YbeY is a bacterial endoribonuclease involved in ribosomal RNA maturation. The site considered here combines a patch of strands, an adjoining helical surface and a long loop, with hydrophobic side chains interspersed among charged ones.

Target sequence: MAVLVSGTACAKGINRRRLARTARIVLDALGLGGGELSLRLVHDAEIHGLNRDYRGQDRSTDVLSFSLREGEFAALSPALGDVVISLDTASRQAAENGVTLAEEVDRLLVHGILHLAGYDHEISSREERRMKRKESEMRTLLGHGRRGYSRPFS

The starting design is a 94-residue minibinder: DEDEDEEEEDAERVFWANLIAIYLLKKAIKELKAKGVSNADIATFANELRESVDKNRDEFAPEDFTSSPQLKNPKVRAVYEDSMKKLAEFLAKQ

In silico complex, binder last:
Amino acid sequence: MAVLVSGTACAKGINRRRLARTARIVLDALGLGGGELSLRLVHDAEIHGLNRDYRGQDRSTDVLSFSLREGEFAALSPALGDVVISLDTASRQAAENGVTLAEEVDRLLVHGILHLAGYDHEISSREERRMKRKESEMRTLLGHGRRGYSRPFS
Amino acid sequence: DEDEDEEEEDAERVFWANLIAIYLLKKAIKELKAKGVSNADIATFANELRESVDKNRDEFAPEDFTSSPQLKNPKVRAVYEDSMKKLAEFLAKQ
């Protein structure tokens, strides 16, 4: 299993090797440990462009997932897809929520990986609750505080 | 560190290969559905395209992009070959 980290964004308190290890822990817990994840750390301008060009949404966001495991055509594949995180937005959200940048990036990473695993909070209230429960489980696994974040994902 | 630079270059290539493959998959699946292609043939197409991306992202060997003996439906094969050509062209510019 591999987690490959790309992107030009850097920030104090973000260690790429630790983040890759965190991703492997989450993937293993979800039964995806045989897969490969591409994780990309970017600034707001790049994630805005990706969202516009490949998701049809002309706005910035905190995290994007691009899945190679499309719904009814999902197949076991070593490549799971991409998770893209804006460190600019993560920094602002960490300050707003009173947590470290590393903690907030871990939260966004978990959210992005859950999307690759097939969770979708936009289908129904039931799916939203299911995803929130799984997010809480991953936060506990990673040793983060049990307080929920107040800010919804973009 | 020289090893870390190579890892970052590899990660960059994997990111763009995944992104463009996902984009092309979505467009091609929409086209195949519009042409009335069966879900079984579309699933075979998606598997072959994903396998080709996995095989070629480390080597970038365009000659291997267009060959898939598993795709027997000519409409599916034509879309596959076009998709792999576009993927190769995009990756060559990265």
């Amino acid at each position: 299993m591999a987690v490959l980290v790309s992107g030009t964004a850097c920030a104090k308190g973000i260690n790429r090797r630790r983040l890759a290890r965190t991703a492997r822990i989450v993937l293993d817990a979800l039964g995806l440990g045989g897969g490969e994840l591409s994780l990309r750390l970017v600034h707001d301008a790049e994630i805005h462009g990706l969202n516009r060009d490949y998701r049809g949404q002309d706005r910035s966001t905190d995290v994007l997932s691009f899945s190679l495991r499309e719904g009814e055509f999902a197949a076991l594949s070593p490549a799971l897809g991409d998770v893209v995180i804006s460190l600019d937005t993560a920094s602002r959200q960490a300050a707003e929520n009173g947590v470290t940048l590393a903690e907030e990036v871990d939260r966004l990473l978990v959210h992005g990986i859950l999307h690759l695993a097939g969770y979708d909070h936009e289908i129904s209230s039931r799916e939203e609750r299911r995803m929130k429960r799984k997010e809480s489980e991953m936060r506990t696994l990673l040793g983060h505080g049990r307080r929920g974040y107040s800010r919804p994902f973009s | 560190d020289e090893d870390e630079d190579e890892e970052e270059e590899d990660a960059e290539r994997v990111f763009w290969a995944n992104l463009i493959a996902i984009y092309l998959l979505k467009k091609a699946i929409k086209e195949l559905k519009a042409k009335g292609v069966s879900n079984a043939d579309i699933a075979t197409f998606a598997n072959e395209l994903r396998e080709s991306v996995d095989k070629n992202r480390d080597e970038f060997a365009p000659e291997d992009f267009t060959s898939s003996p598993q795709l027997k439906n000519p409409k599916v094969r034509a879309v596959y070959e076009d998709s792999m050509k576009k993927l190769a062209e995009f990756l060559a510019k990265q």

The binder's helix 1 runs across target Leu4, Arg40, Leu50, Tyr54, Phe66 and Asp82, while helix 2 meets the target loop carrying Leu68, Phe73 and Ser77. All structures and binding effects described here come from computation, not from experiments.

## Variant 1: A11I/L19K

Problem: On helix 1, binder Ala11 rests against target Leu4, Val5 and Ser6. Binder Leu19 touches target Tyr54 and Phe66 and makes a backbone hydrogen bond to Asp82. What does A11I/L19K do?

Solution: It ranks far worse, so the starting design remains the baseline. No reliable bound arrangement emerges. Isoleucine may crowd the strand, or lysine may bury a charge among aromatic rings, but this pair cannot separate the two.

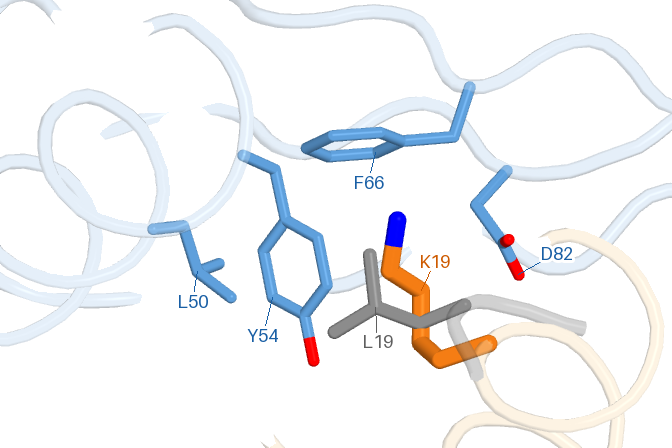
L19K beside target Leu50, Tyr54, Phe66 and Asp82, with the old side chain gray, the new one orange and target residues blue. Only one of the repeated predictions is pictured each time, with dashes for its possible hydrogen bonds; some don't hold up in repeat predictions, and the text doesn't count them.

## Variant 2: E12Q/Y23L

Problem: Binder Glu12 forms a salt bridge with target Arg40, and binder Tyr23 leans on target Tyr54. How does helix 1 take E12Q/Y23L?

Solution: The ranking hardly moves, and the baseline stays. Gln12 only grazes target Ser6 and Arg40, while Leu23 still meets Tyr54. Binder Glu8 gains contacts, including a salt bridge with target Arg16, which may offset the lost one.

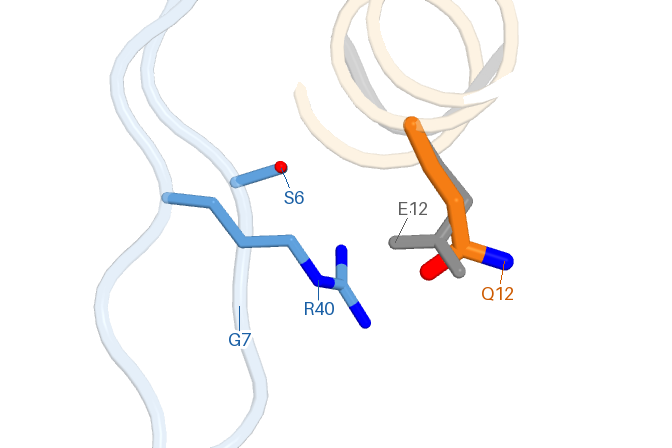
E12Q with target Ser6, Gly7 and Arg40.

## Variant 3: W16E/D54V

Problem: Binder Trp16 on helix 1 touches target Leu50, whereas binder Asp54 on helix 2 has no lasting partner. What follows from W16E/D54V?

Solution: Predicted affinity is about the same, and neither edit is kept. Neither new residue holds a target contact, which suggests that the tryptophan's contact is dispensable.

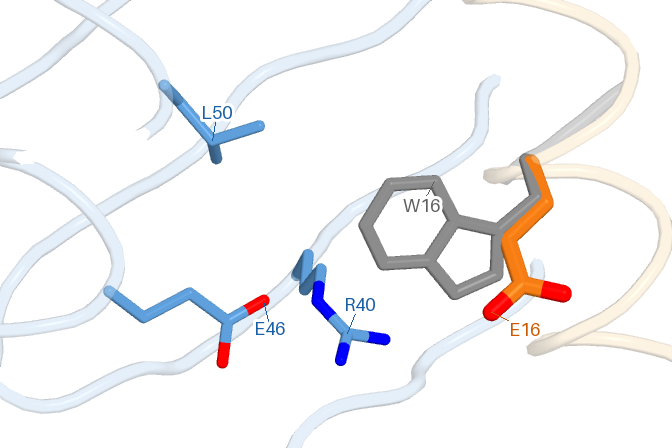
W16E near target Arg40, Glu46 and Leu50.

## Variant 4: V14N/N18W

Problem: In helix 1, Val14 lies against target Leu4, and binder Asn18 fits against target Leu68 and Asp82, hydrogen bonding to the latter. How does V14N/N18W fare?

Solution: The pair is predicted to destabilize the complex severely and is dropped. The binder cannot be placed with confidence. Tryptophan may be too large for the asparagine's polar niche, and Asn14 may suit a leucine neighbor poorly; either or both could be responsible.

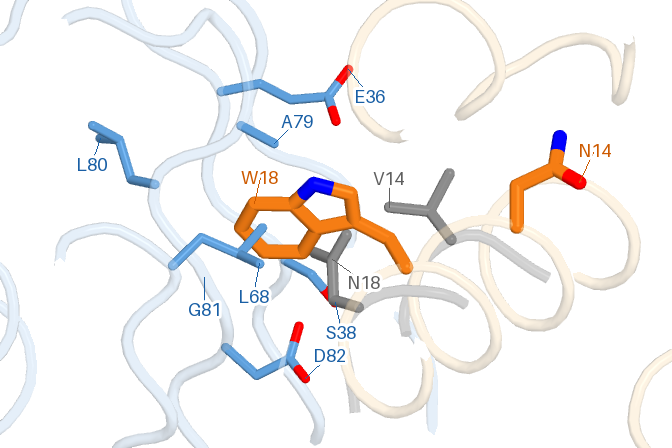
N18W and V14N laid onto the baseline's pose, with target Glu36, Ser38, Leu68 and Asp82 among the residues drawn.

## Variant 5: I22S/R50V

Problem: Ile22 on binder helix 1 contacts target Phe66, Ser67 and Leu68. Arg50 on helix 2 lies along target Leu68 and Ser77. What happens when I22S/R50V shrinks both?

Solution: This variant ranks better and becomes the baseline. Ser22 still touches Phe66 and hydrogen bonds to the backbone of Ser67, while Val50 meets target Ala75. Binder Leu25 now reaches Leu68, though binder Ala11 and Ala43 lose target Val5 and Phe73, respectively. The new hydrogen bond or a closer fit against the loop could explain the gain, but neither edit is tested alone.

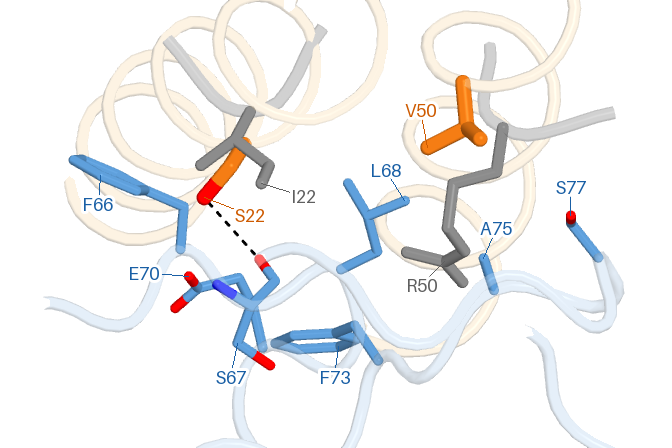
I22S and R50V with target Phe66, Ser67, Leu68, Ala75 and Ser77.

## Variant 6: N39T

Problem: Binder Asn39 on helix 2 sits against target Phe73. Does N39T, which introduces a beta-branched side chain, matter?

Solution: It is expected to make little difference and is not adopted. Thr39 touches the same ring, apparently serving as well as asparagine.

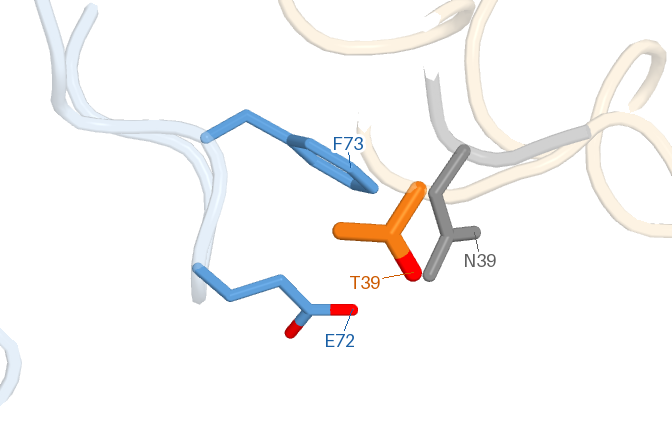
N39T beside target Glu72 and Phe73.

## Variant 7: Y23W

Problem: Binder Tyr23 meets target Tyr54. What comes of enlarging its ring with Y23W?

Solution: The variant ranks level with the baseline, which stands. Trp23 keeps the Tyr54 contact, and a hydrogen bond appears between binder Asn39 and target Glu72. Leucine, tyrosine and tryptophan all reach Tyr54, so the exact shape here seems unimportant.

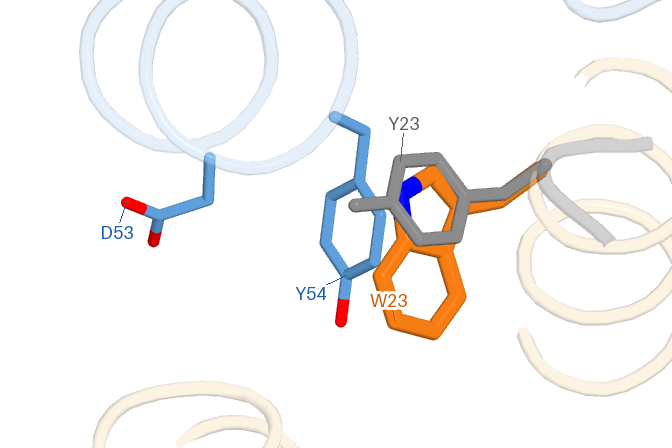
Y23W with target Asp53 and Tyr54.

## Variant 8: V50T/F65R

Problem: Binder Val50 touches target Ala75, while Phe65 on binder helix 3 has no persistent target contact. What is the effect of the more polar V50T/F65R?

Solution: Predicted affinity is essentially unchanged, and both edits are left behind. Thr50 contacts target Leu68 and Ala75, probably because it resembles valine in shape. Arg65 finds no steady partner.

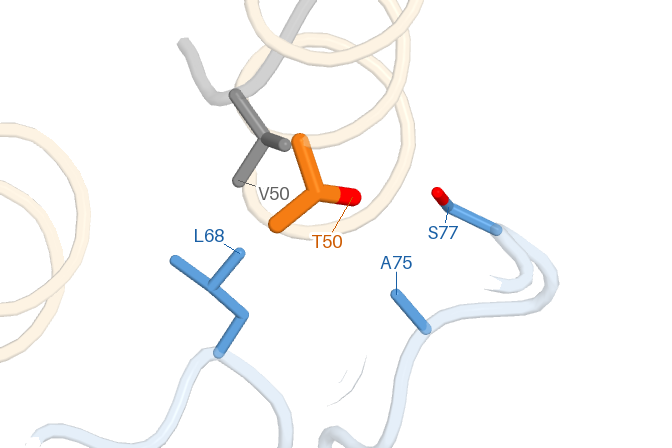
V50T among target Leu68, Ala75 and Ser77.

## Variant 9: N47D

Problem: Asn47 on binder helix 2 touches target Ala75 and Leu76 and hydrogen bonds to the Leu76 backbone. How does N47D compare?

Solution: It ranks about the same, so asparagine stays. Asp47 keeps only the side-by-side contact with Leu76. Aspartate lacks the amide donor, and the missing hydrogen bond appears to contribute little.

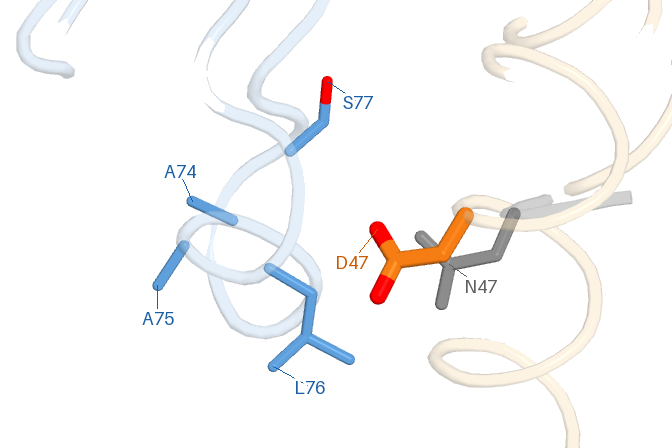
N47D alongside target Ala74, Ala75, Leu76 and Ser77.

## Variant 10: N39T/P69R

Problem: Binder Asn39 contacts target Phe73, and Pro69 in a binder loop just brushes target Asp53. Does N39T/P69R shift the balance?

Solution: The pair is expected neither to help nor to hurt, and the baseline holds. Thr39 stays on Phe73. Arg69 makes no lasting contact, so a nearby acid is evidently no guarantee of a salt bridge.

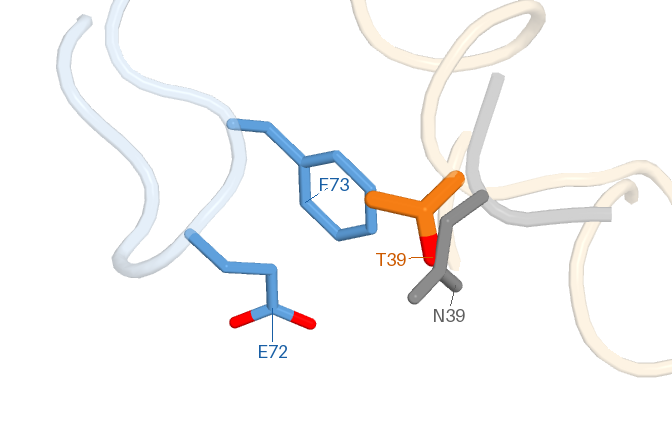
N39T with target Glu72 and Phe73.

## Variant 11: I20K

Problem: Ile20 on binder helix 1 rests against target Tyr54. What happens when I20K puts a charge there?

Solution: Predicted affinity is higher, and I20K joins the baseline. Lys20 only skims Tyr54. Elsewhere, binder Leu19 reaches target Leu50, and binder Asp54 hydrogen bonds to target Ser77 while approaching the like-charged Glu36. Binder Asn47 loses its packing against target Leu76. A small resettling of the binder may be responsible, but lysine's own contacts do not explain the gain.

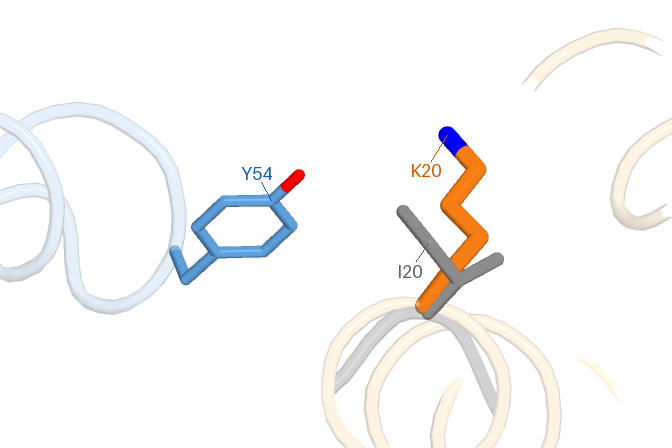
I20K next to target Tyr54.

## Variant 12: L19F/N39Y

Problem: Binder Leu19 now nestles among target Leu50, Tyr54 and Phe66, and binder Asn39 touches target Phe73. How do the two rings of L19F/N39Y fare?

Solution: The ranking is much the same, and neither is carried forward. Phe19 preserves leucine's contacts, and Tyr39 adds target Glu72. Both positions seem to have room for a ring without needing one.

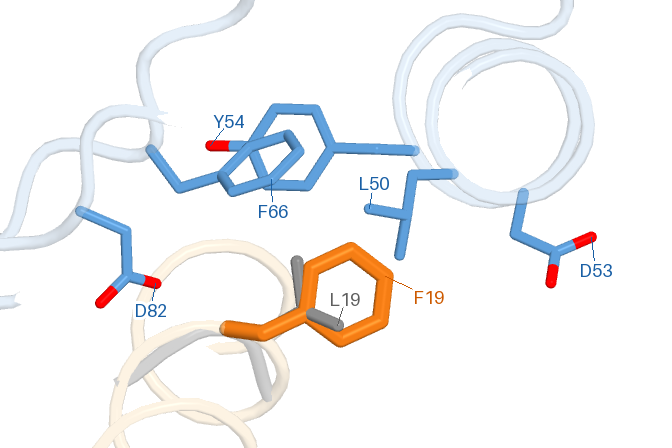
L19F with target Leu50, Asp53, Tyr54, Phe66 and Asp82.

## Variant 13: V50I/D54G

Problem: In this baseline, binder Val50 touches target Leu68, Ala75 and Ser77. Binder Asp54 hydrogen bonds to Ser77 near target Glu36. What does V50I/D54G change?

Solution: The predicted stability of the complex is similar, so the baseline remains. Ile50 keeps Leu68 and Ser77, Gly54 loses touch with the target, and binder Asn18 no longer nestles against target Asp82. Relief of charge repulsion may balance these losses.

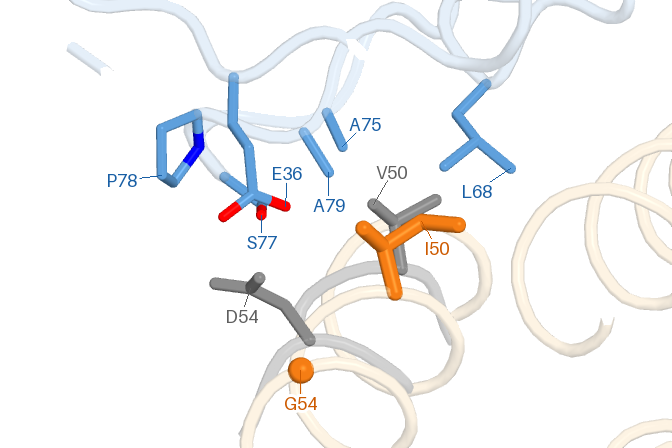
V50I and D54G near target Glu36, Leu68, Ala75 and Ser77.

## Variant 14: E51Q/D54S

Problem: On helix 2, binder Glu51 lightly contacts target Ser77, and binder Asp54 bonds to that serine close to target Glu36. What if E51Q/D54S removes both charges?

Solution: The variant ranks alongside the baseline and is not kept. Gln51 grazes target Leu76 and Ser77, while Ser54 retains the hydrogen bond without the like-charge pairing. That repulsion therefore seems a minor cost at most.

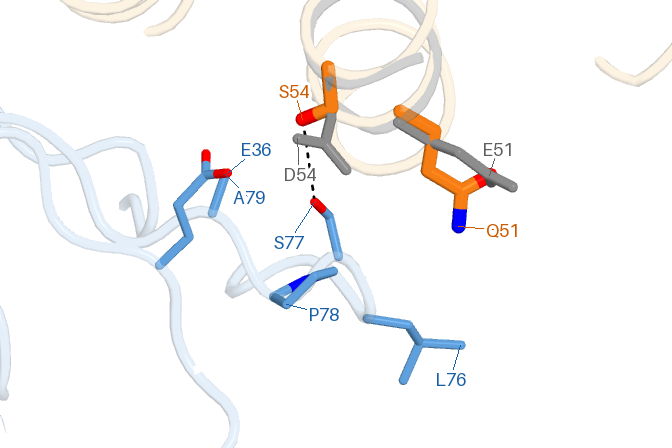
D54S and E51Q with target Glu36, Leu76 and Ser77.

## Variant 15: L19K

Problem: Binder Leu19 contacts target Leu50, Tyr54 and Phe66, with a backbone hydrogen bond to Asp82. What does L19K do alone?

Solution: Predicted affinity is far lower, and leucine stays. Lys19 is modelled with the same neighbors and even hydrogen bonds to Tyr54, but binder Asn18 loses its packing against Asp82 and binder Asp54 its bond to target Serine 77. The likely cost is stripping water from a charge in a hydrophobic pocket, consistent with phenylalanine being tolerated. This edit could also account for variant 1, although A11I remains untested alone.

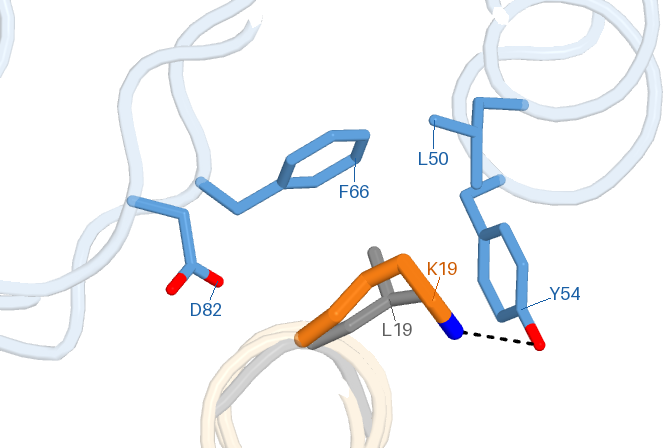
L19K among target Leu50, Tyr54, Phe66 and Asp82.

## Variant 16: F15W

Problem: Phe15 on binder helix 1 lies against target Arg40, Leu50, Asp82 and Val84. How does the bulkier F15W rank?

Solution: It ranks about equally, leaving the baseline in place. Trp15 keeps those neighbors and adds target Phe66, suggesting that phenylalanine already fills the space adequately.

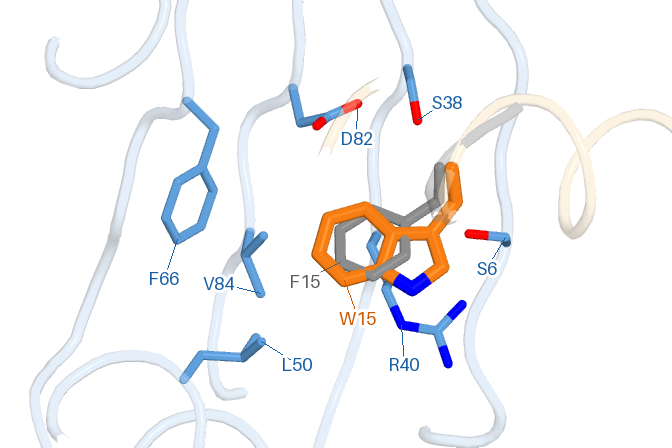
F15W with target Arg40, Leu50, Phe66, Asp82 and Val84.

## What the predictions favor

The best design carries I20K/I22S/R50V and ranks far better than the start, with a confidently predicted interface.

Final sequence: DEDEDEEEEDAERVFWANLKASYLLKKAIKELKAKGVSNADIATFANELVESVDKNRDEFAPEDFTSSPQLKNPKVRAVYEDSMKKLAEFLAKQ

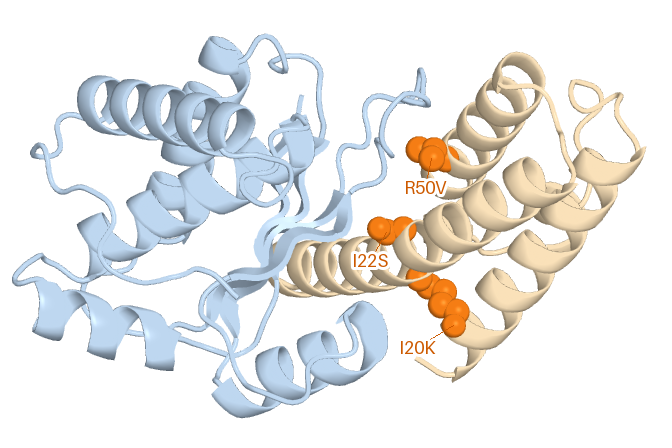
The whole final complex, with the target pale blue, the binder pale orange and side chains that differ from the start as orange spheres.

The predictions favor a hydrophobic center on binder helix 1: an aromatic residue at 15 and leucine or phenylalanine at 19, facing the target patch around Leu50 and Phe66. Small polar side chains sit beside it, with Asn18 bonding to target Asp82 and Ser22 to the backbone of target Ser67. Ser22 is favored together with a compact residue at binder position 50, against the target loop. At binder position 20, on the rim, lysine is preferred to isoleucine.

Binder positions 23, 39 and 54 accept varied side chains, and extra contacts alone need not raise predicted affinity. The clearest thing to avoid is lysine, and probably any charge, at 19, along with the combination of a polar residue at 14 and a bulky one at 18.